Replacements in a minibinder for stringent starvation protein B

The target is stringent starvation protein B.

Target sequence: MARGIDYGGMMHRAMQRLIAEVLETVAEEGLPGEHHFFITFDTRDSDVEMADWLRERYPEEMTIVIQHWFENLSVTPEGFHITLNFGNSPEPLYIPFDALRTFVDPSVEFGLRFENHEEDEDEPEAEEDEPQEPGEDGPKGSAEVVSLDKWRK

Starting binder sequence: SPELKRQYEEDKRDYEYYKRMLEEVDEEDLSEEEREEKRRLLKGMLDALQFPMDFFISKLKEEEEEESQ

Predicted complex (target, then binder):
Amino acid sequence: MARGIDYGGMMHRAMQRLIAEVLETVAEEGLPGEHHFFITFDTRDSDVEMADWLRERYPEEMTIVIQHWFENLSVTPEGFHITLNFGNSPEPLYIPFDALRTFVDPSVEFGLRFENHEEDEDEPEAEEDEPQEPGEDGPKGSAEVVSLDKWRK
Amino acid sequence: SPELKRQYEEDKRDYEYYKRMLEEVDEEDLSEEEREEKRRLLKGMLDALQFPMDFFISKLKEEEEEESQ
Repeated sequence: MARGIDYGGMMHRAMQRLIAEVLETVAEEGLPGEHHFFITFDTRDSDVEMADWLRERYPEEMTIVIQHWFENLSVTPEGFHITLNFGNSPEPLYIPFDALRTFVDPSVEFGLRFENHEEDEDEPEAEEDEPQEPGEDGPKGSAEVVSLDKWRK
Repeated sequence: SPELKRQYEEDKRDYEYYKRMLEEVDEEDLSEEEREEKRRLLKGMLDALQFPMDFFISKLKEEEEEESQ
């Protein structure tokens, strides 16, 4: 038990890498066919970079769509940069992969959901240091494929 | 332009589809937790689509005004 395999955390990181590879392909070659993405992320993550007015409108999470109009898509090992239009205003964003909550491509009925078991991660208070070691109470974070078949009915 | 109209109509079609799914969520045979998760995802997708739809409407209005000038 003290050295159990953290399948949840490993799956979480593997799915983040999958998303990074998808976005790298799109940055290099554009969106293939009818692919488009809805990405939901935690706006409270301290590494998220976005304009103050967007943070005020989306104080906990935000969903973006990558489809018709995007610029400057650029991927790093830790996250991605993209510019999207919001209300006729181009806004540069940086979204770390650790902030992702969902990634959905309806064109092929593919979806991923990330679960974090941490509370108040973005609040700098003592309660953030709750001692939940990975491997003792189950995985600290996980990812699962979301079934989209039920969405087409 | 025809391309702008097509892009707007595609986003509008998806928006209406997800909106209908959201309106029907309470009638689905799902647990309360599953229903809430689906509601959150659908609301986020609807909200995300609103921005490109507003952008395309604004651009289409600009095209009409320029042609009438």

All structures and binding effects here are computed predictions, untested by experiment.

Round 1. Where does the binder's M45->F variant stand relative to the starting design?

Result: Level with it in predicted binding. M45, in helix 2, rests against target F38. Phenylalanine keeps that contact and also reaches target V104 and W151. This hydrophobic patch seems to have room for a ring without rewarding it, so M45 stays.

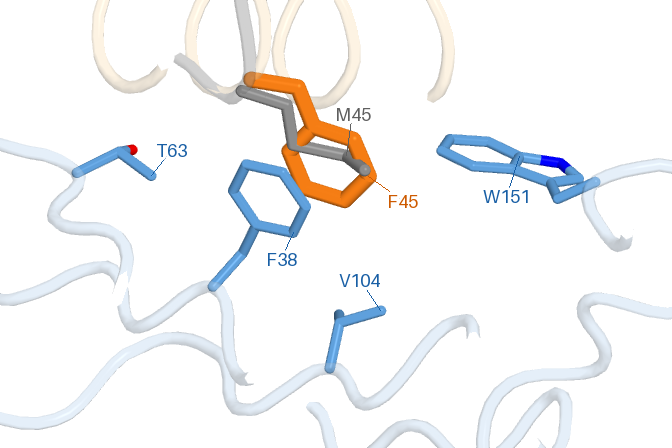
Binder M45->F near target F38, V104 and W151, with the old side chain gray, the new one orange and target residues blue. Throughout, dashed lines are the polar contacts of just the one model drawn; a bond that most other predictions lack is treated as absent in the text.

Round 2. Is F51->S predicted to strengthen or weaken binding?

Result: Neither; predicted binding stays about the same. F51, in helix 2, lies against target R57, Y58 and F86, whereas the small serine keeps only F86. The contacts do not explain why losing the ring costs so little. F51 is retained.

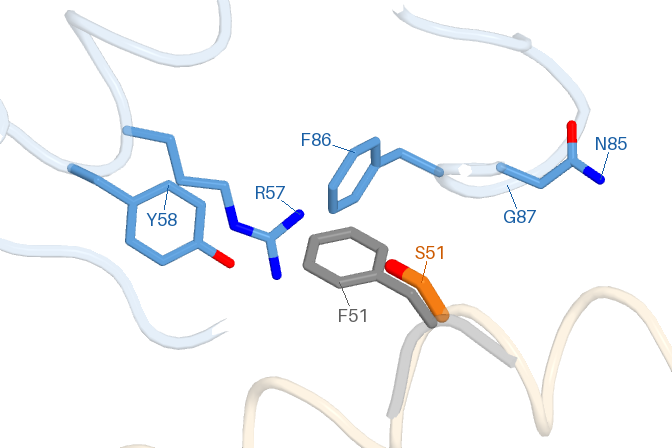
Binder F51->S near target R57, Y58 and F86.

Round 3. How does predicted affinity change with D14->T?

Result: It falls. D14, in helix 1, only grazes target H36, and threonine makes no lasting contact. Binder E34 and K38 gain polar contacts with target K150, so the interface offers no clear cause. Threonine's branched side chain may sit poorly in the helix. D14 stays.

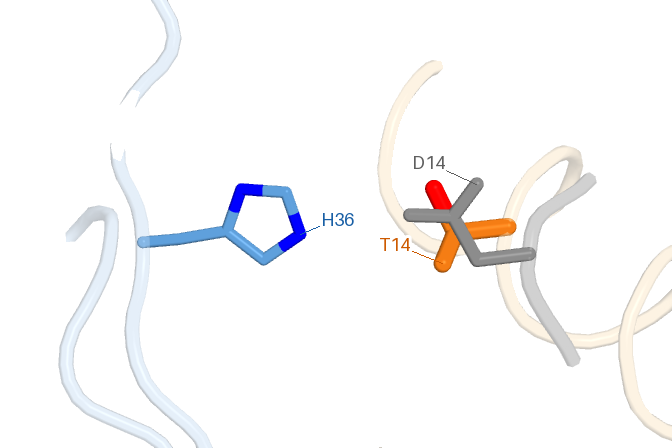
Binder D14->T near target H36.

Round 4. Imagine a binder differing from the best design so far only by L42->F. How would its affinity compare?

Result: Its predicted affinity is lower. Both leucine and phenylalanine at this helix 2 position lean on target W151. The contact survives, so the penalty may reflect a poorer fit for the larger, flatter side chain. L42 stays.

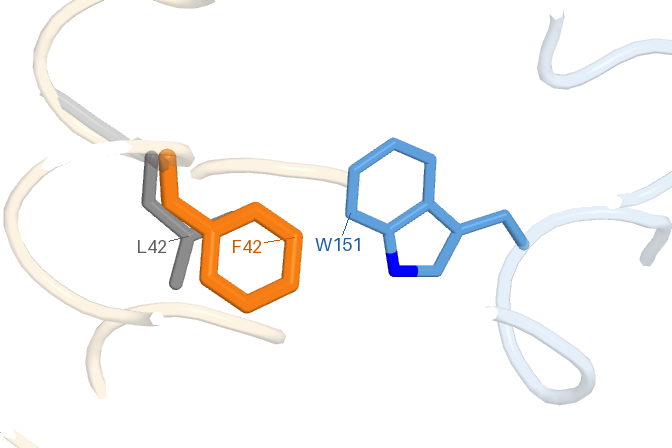
Binder L42->F near target W151.

Round 5. Is Q7->W a replacement I would regret ordering?

Result: No, it is predicted to improve binding. Q7, in helix 1, touches target H68 and hydrogen-bonds to target W69. Tryptophan gives up that bond and packs against both rings, and its broad aromatic face probably suits them better. Meanwhile, binder E10 replaces binder D11 as the hydrogen-bond partner of target H68. This variant becomes the best design so far.

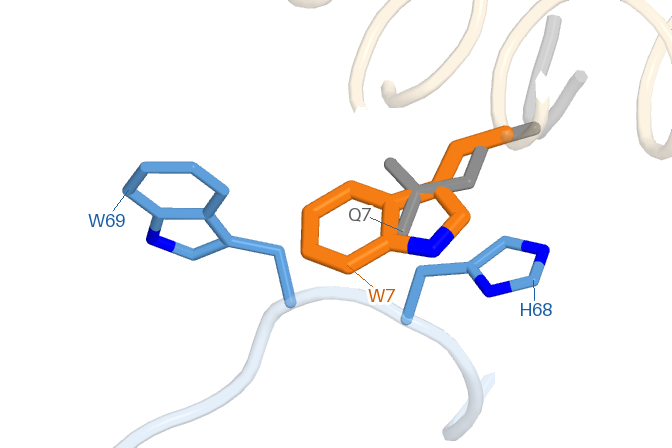
Binder Q7->W near target H68 and W69.

Round 6. Where does the E23->A variant stand relative to the best design so far?

Result: The two are predicted to bind about equally. Neither glutamate nor alanine at this helix 1 position has a persistent contact with the target, which probably explains the indifference. E23 is kept.

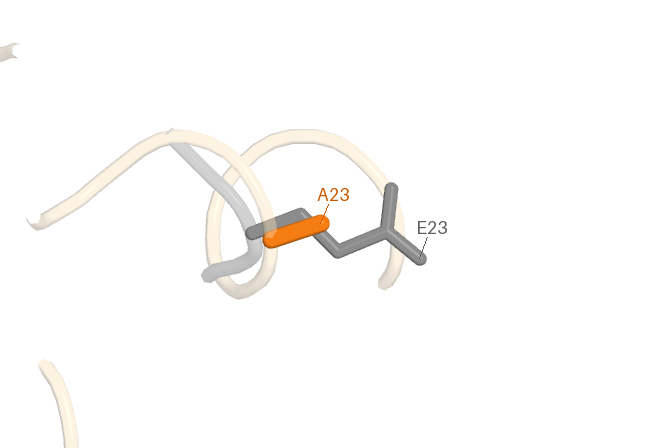
Binder E23->A, with no target residue close enough to be drawn.

Round 7. Is L42->E predicted to strengthen or weaken binding?

Result: It is predicted to weaken it greatly. Leucine's contact with target W151 disappears, and a charged carboxylate is a poor substitute beside that largely nonpolar ring. Binder L22 and V25 now meet target W151, but binder W7 loses its packing with target W69, and binder D47 with target Y58. The disturbance appears to spread across the interface. L42 stays.

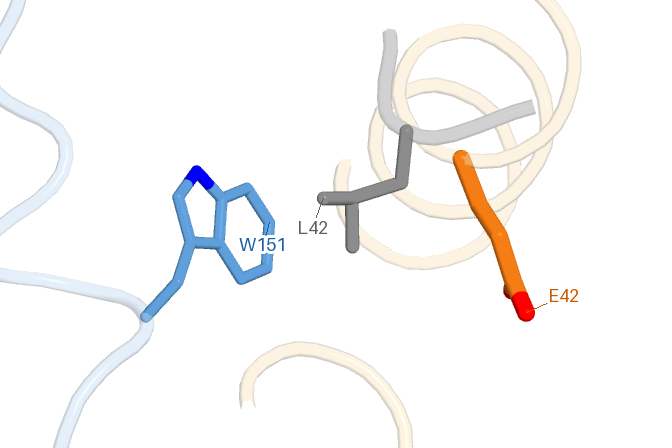
Binder L42->E near target W151.

Round 8. What happens to predicted affinity with L42->Q?

Result: It falls sharply. Glutamine only brushes target W151, and binder D47 loses both its hydrogen bond and its packing with target Y58. Since glutamine is neutral, charge alone cannot explain the previous round. With phenylalanine also doing worse, the position seems to need both leucine's nonpolar character and its shape. Leucine remains.

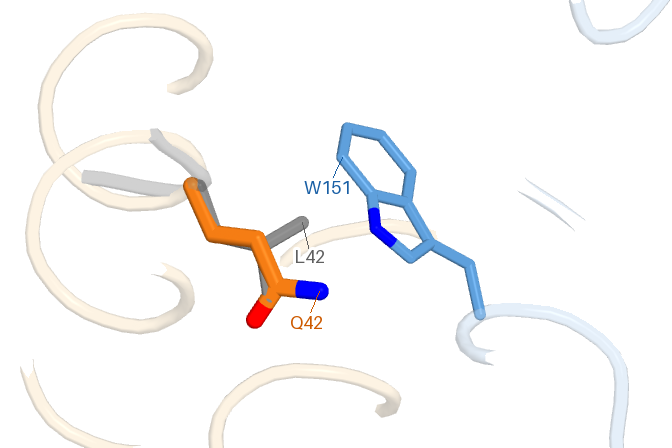
Binder L42->Q near target W151.

Round 9. Suppose the only change to the best design so far is E10->R. How would affinity compare?

Result: It is predicted to be lower. E10, in helix 1, hydrogen-bonds to target H68. Arginine lies against target E34 and H68, and binder D11 gains a hydrogen bond to target Q67. A positive charge near target E34 looks attractive, but no salt bridge appears, and losing the bond to H68 may matter more. E10 stays.

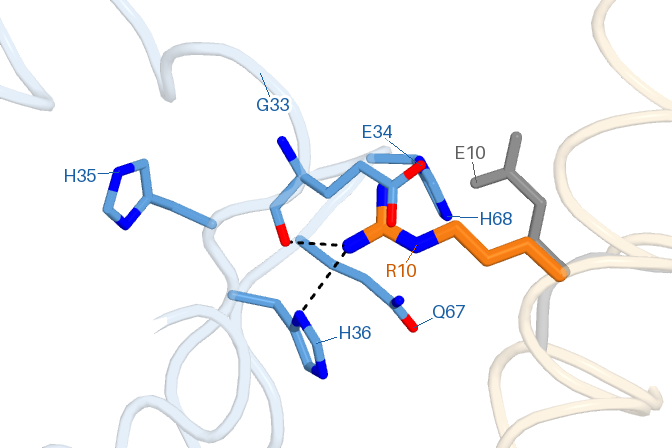
Binder E10->R near target E34, Q67 and H68.

Round 10. Would I regret ordering Y18->Q?

Result: Probably; predicted binding gets worse. Y18, in helix 1, packs against target F38 and W151, while glutamine holds no steady contact. A flexible amide likely cannot replace a ring between these aromatic side chains. Y18 stays.

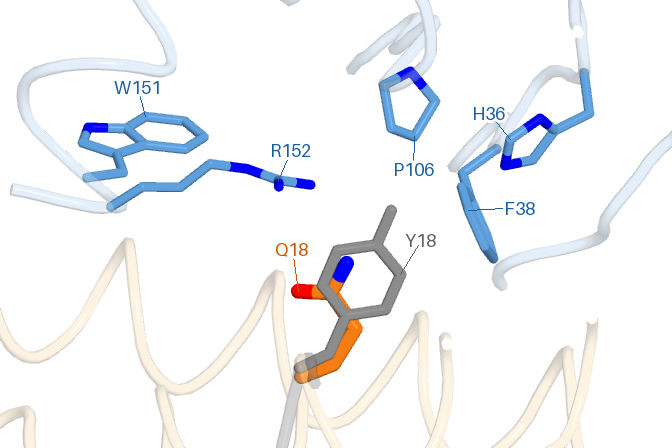
Binder Y18->Q near target F38, W151 and R152.

Round 11. Where does D47->L stand against the best design so far?

Result: Far behind it in predicted binding. D47, in helix 2, both touches target Y58 and hydrogen-bonds to it. Leucine is similar in size but has no polar side-chain atoms, and it makes only glancing contact. The lost hydrogen bond is the likely cause, and D47 is retained.

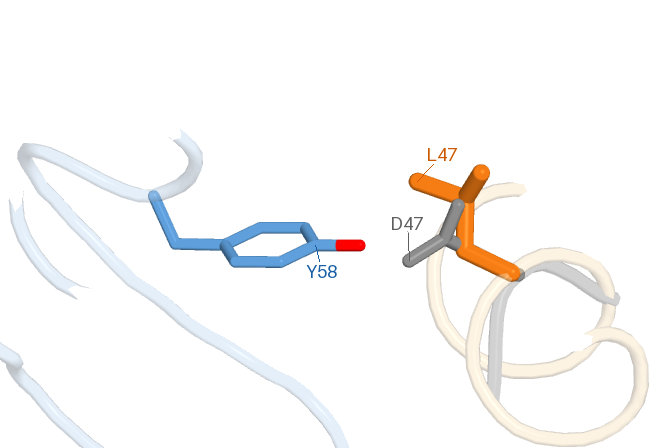
Binder D47->L near target Y58.

Round 12. Should F55->M strengthen or weaken binding?

Result: Neither; the prediction hardly moves. Methionine at this helix 2 position covers target W69 and N85 as phenylalanine does. Elsewhere, binder D11 regains its bond to target H68 and binder F51 loses touch with target R57. A sizeable nonpolar side chain seems sufficient here, with or without a ring. F55 stays.

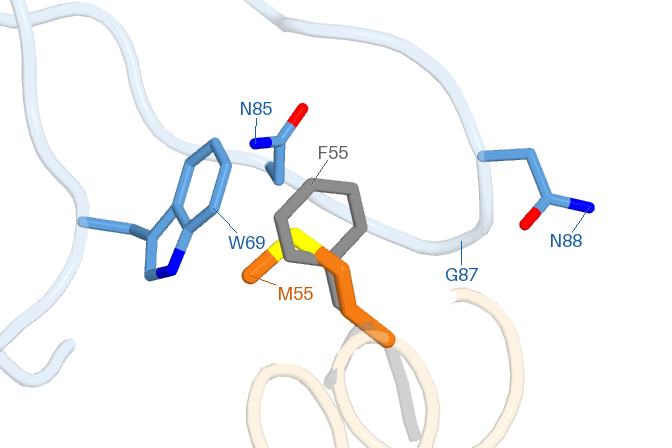
Binder F55->M near target W69 and N85.

Round 13. How does predicted affinity respond to F56->Y?

Result: It rises. F56, in helix 2, packs against target H68 and W69, yet tyrosine only skims them, so direct contact does not explain the gain. Binder E10 and D11 both acquire hydrogen bonds to target Q67, suggesting that the added hydroxyl may shift how helix 1 meets this target loop. The variant with W7 and Y56 becomes the best design so far.

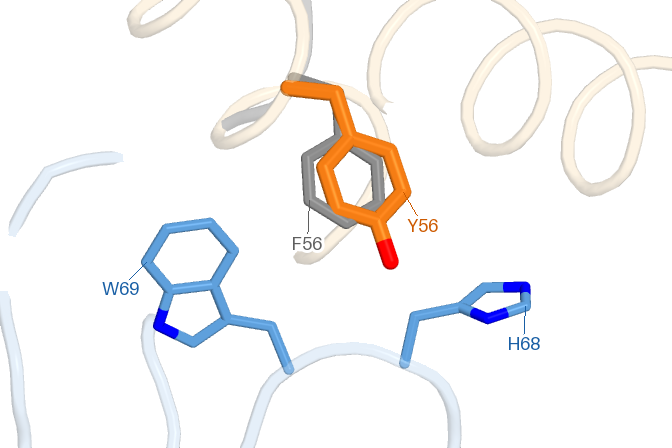
Binder F56->Y near target H68 and W69.

Round 14. Imagine the best design so far with only F51->M changed. How would its affinity compare?

Result: Predicted affinity is lower. Methionine keeps target F86 and reaches target W53, but leaves target R57 and Y58. Binder P52 loses target V65, and binder E10 and D11 lose their bonds to target Q67. Serine also gave up R57 and Y58 without penalty, though in an earlier design, so the wider rearrangement is a likelier cause than the missing ring. F51 stays.

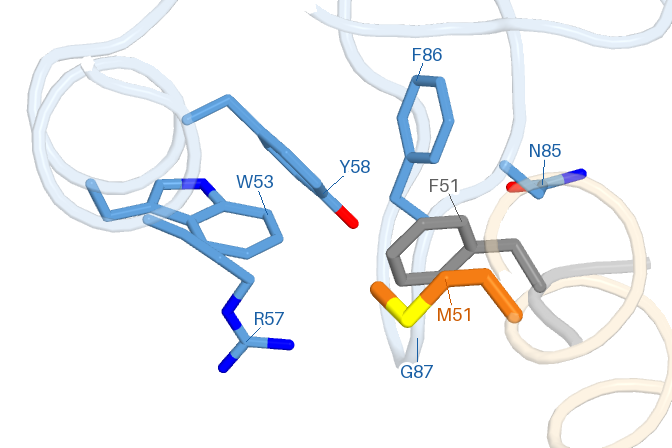
Binder F51->M near target W53, R57, Y58 and F86.

Round 15. With W7 and Y56 in place, would I regret ordering M45->F?

Result: Not really; predicted binding is essentially unchanged. Phenylalanine again adds target V104 and W151 to methionine's contact with target F38. Binder L41 moves from target V104 to T102, so some packing may simply be redistributed. A new salt bridge from binder D14 to target K153 comes with binder R40 approaching the like-charged target R101. M45 is kept.

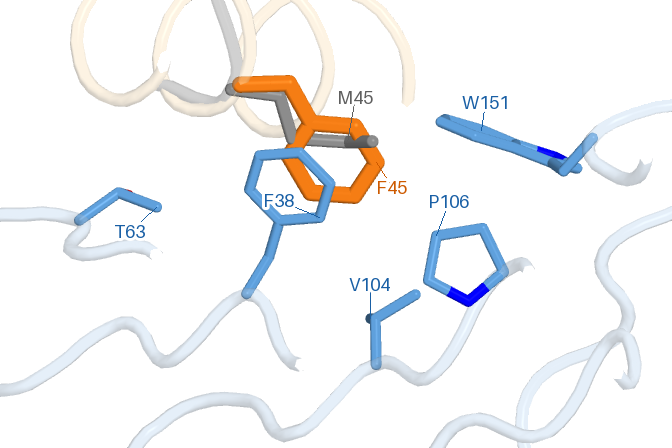
Binder M45->F near target F38, V104 and W151.

Round 16. Where does S58->A stand relative to the best design so far?

Result: Level with it in the predictions. S58, in helix 2, hydrogen-bonds to target N88, which alanine merely grazes. That bond seems to contribute little, perhaps because water can satisfy the same groups. S58 stays.

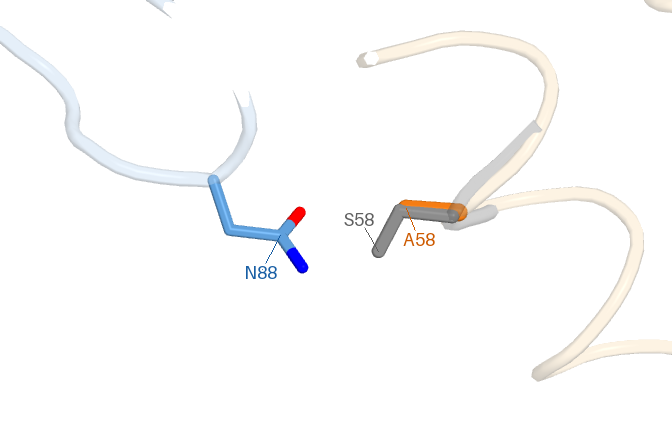
Binder S58->A near target N88.

Round 17. Is E28->D expected to strengthen or weaken binding?

Result: Neither; expected binding is about the same. E28, in the loop between the binder's helices, has only slight contact with target K150. The shorter aspartate keeps the charge but drops that contact, which was probably too marginal to matter. E28 remains.

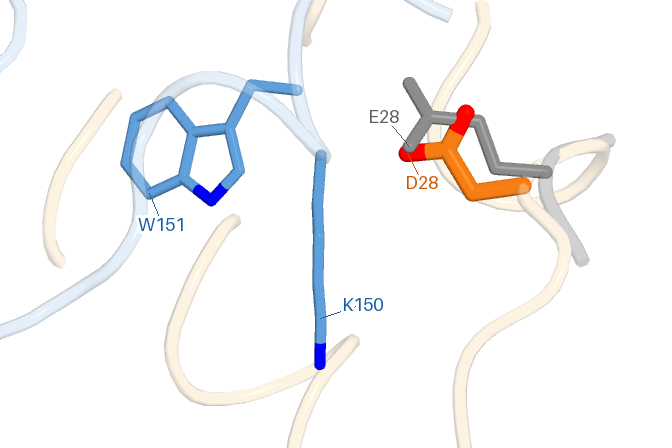
Binder E28->D near target K150 and W151.

Round 18. What does D47->N do to predicted affinity?

Result: It holds steady. Asparagine preserves both the hydrogen bond and the packing with target Y58, although binder E10 loses its bond to target Q67. Set beside the leucine result, this suggests that the position needs a hydrogen-bonding group and can do without the negative charge. D47 is kept.

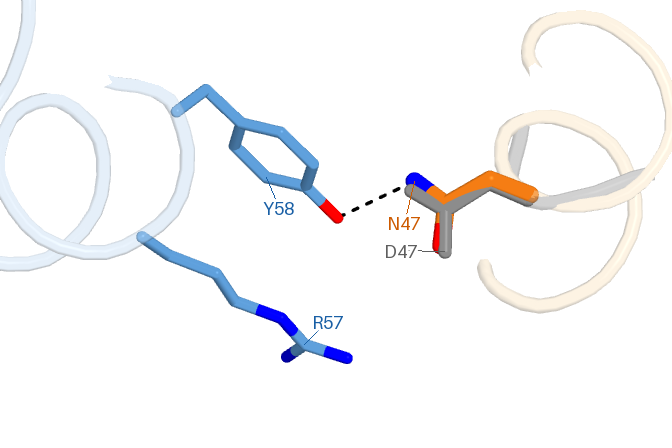
Binder D47->N near target R57 and Y58.

Round 19. Picture the best design so far with G44->Q alone. How would its affinity compare?

Result: It is modeled to be lower. G44, in helix 2, makes only faint contact with target T63. Glutamine packs against that residue and hydrogen-bonds to target E61, but binder A48 loses contact with target V65. The added bulk may hold the helix away from the target's strands, outweighing the new bond. G44 stays.

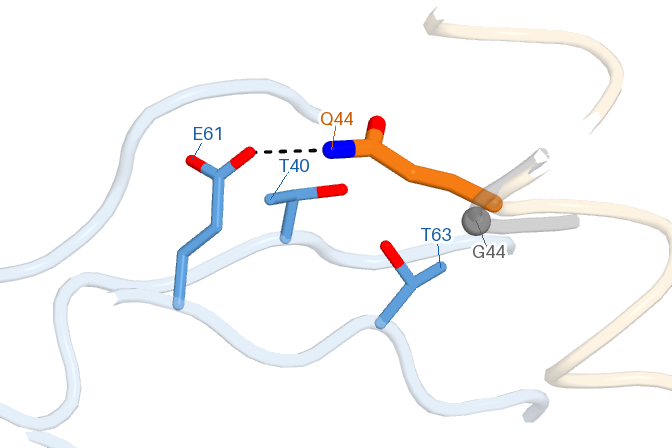
Binder G44->Q near target T40, E61 and T63.

The best design overall carries Q7->W and F56->Y. It is predicted to bind far better than the starting design, and its interface is modeled with confidence.

Final binder sequence: SPELKRWYEEDKRDYEYYKRMLEEVDEEDLSEEEREEKRRLLKGMLDALQFPMDFYISKLKEEEEEESQ

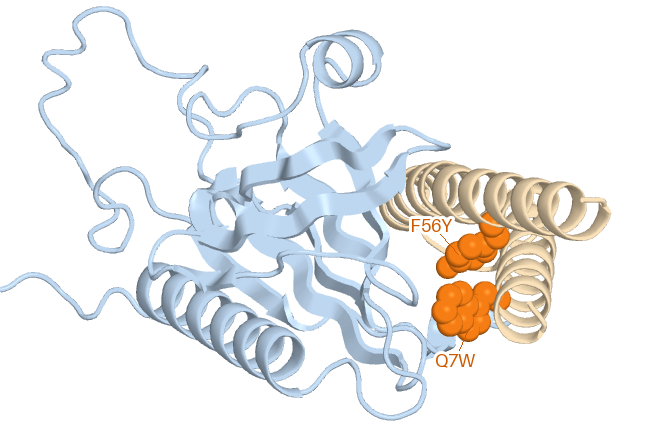
The final complex, with the target pale blue, the binder pale orange and the side chains of binder replacements Q7->W and F56->Y as orange spheres.

The predictions favor a binder that covers this target's aromatic residues with well-fitted side chains. Near target H68 and W69, they favor tryptophan at binder position 7 and tyrosine at 56, with glutamate at 10 hydrogen-bonding to target Q67 and H68. Around target F38 and W151, they favor tyrosine at binder position 18 and leucine at 42, while 45 accepts methionine or phenylalanine. Target Y58 appears to want a hydrogen-bonding partner at binder position 47, either aspartate or asparagine. Glycine is preferred to glutamine at binder position 44, near where binder A48 nestles against the target's strands. Binder positions 23, 28, 55 and 58 tolerate the replacements tried.

The predictions argue most strongly against polar or charged residues at binder position 42 and leucine at 47. They also disfavor arginine at 10, threonine at 14, glutamine at 18, phenylalanine at 42 and methionine at 51, although 51 tolerates serine in the starting design. Extra contacts alone are no reason to expect tighter binding, especially when they displace existing ones.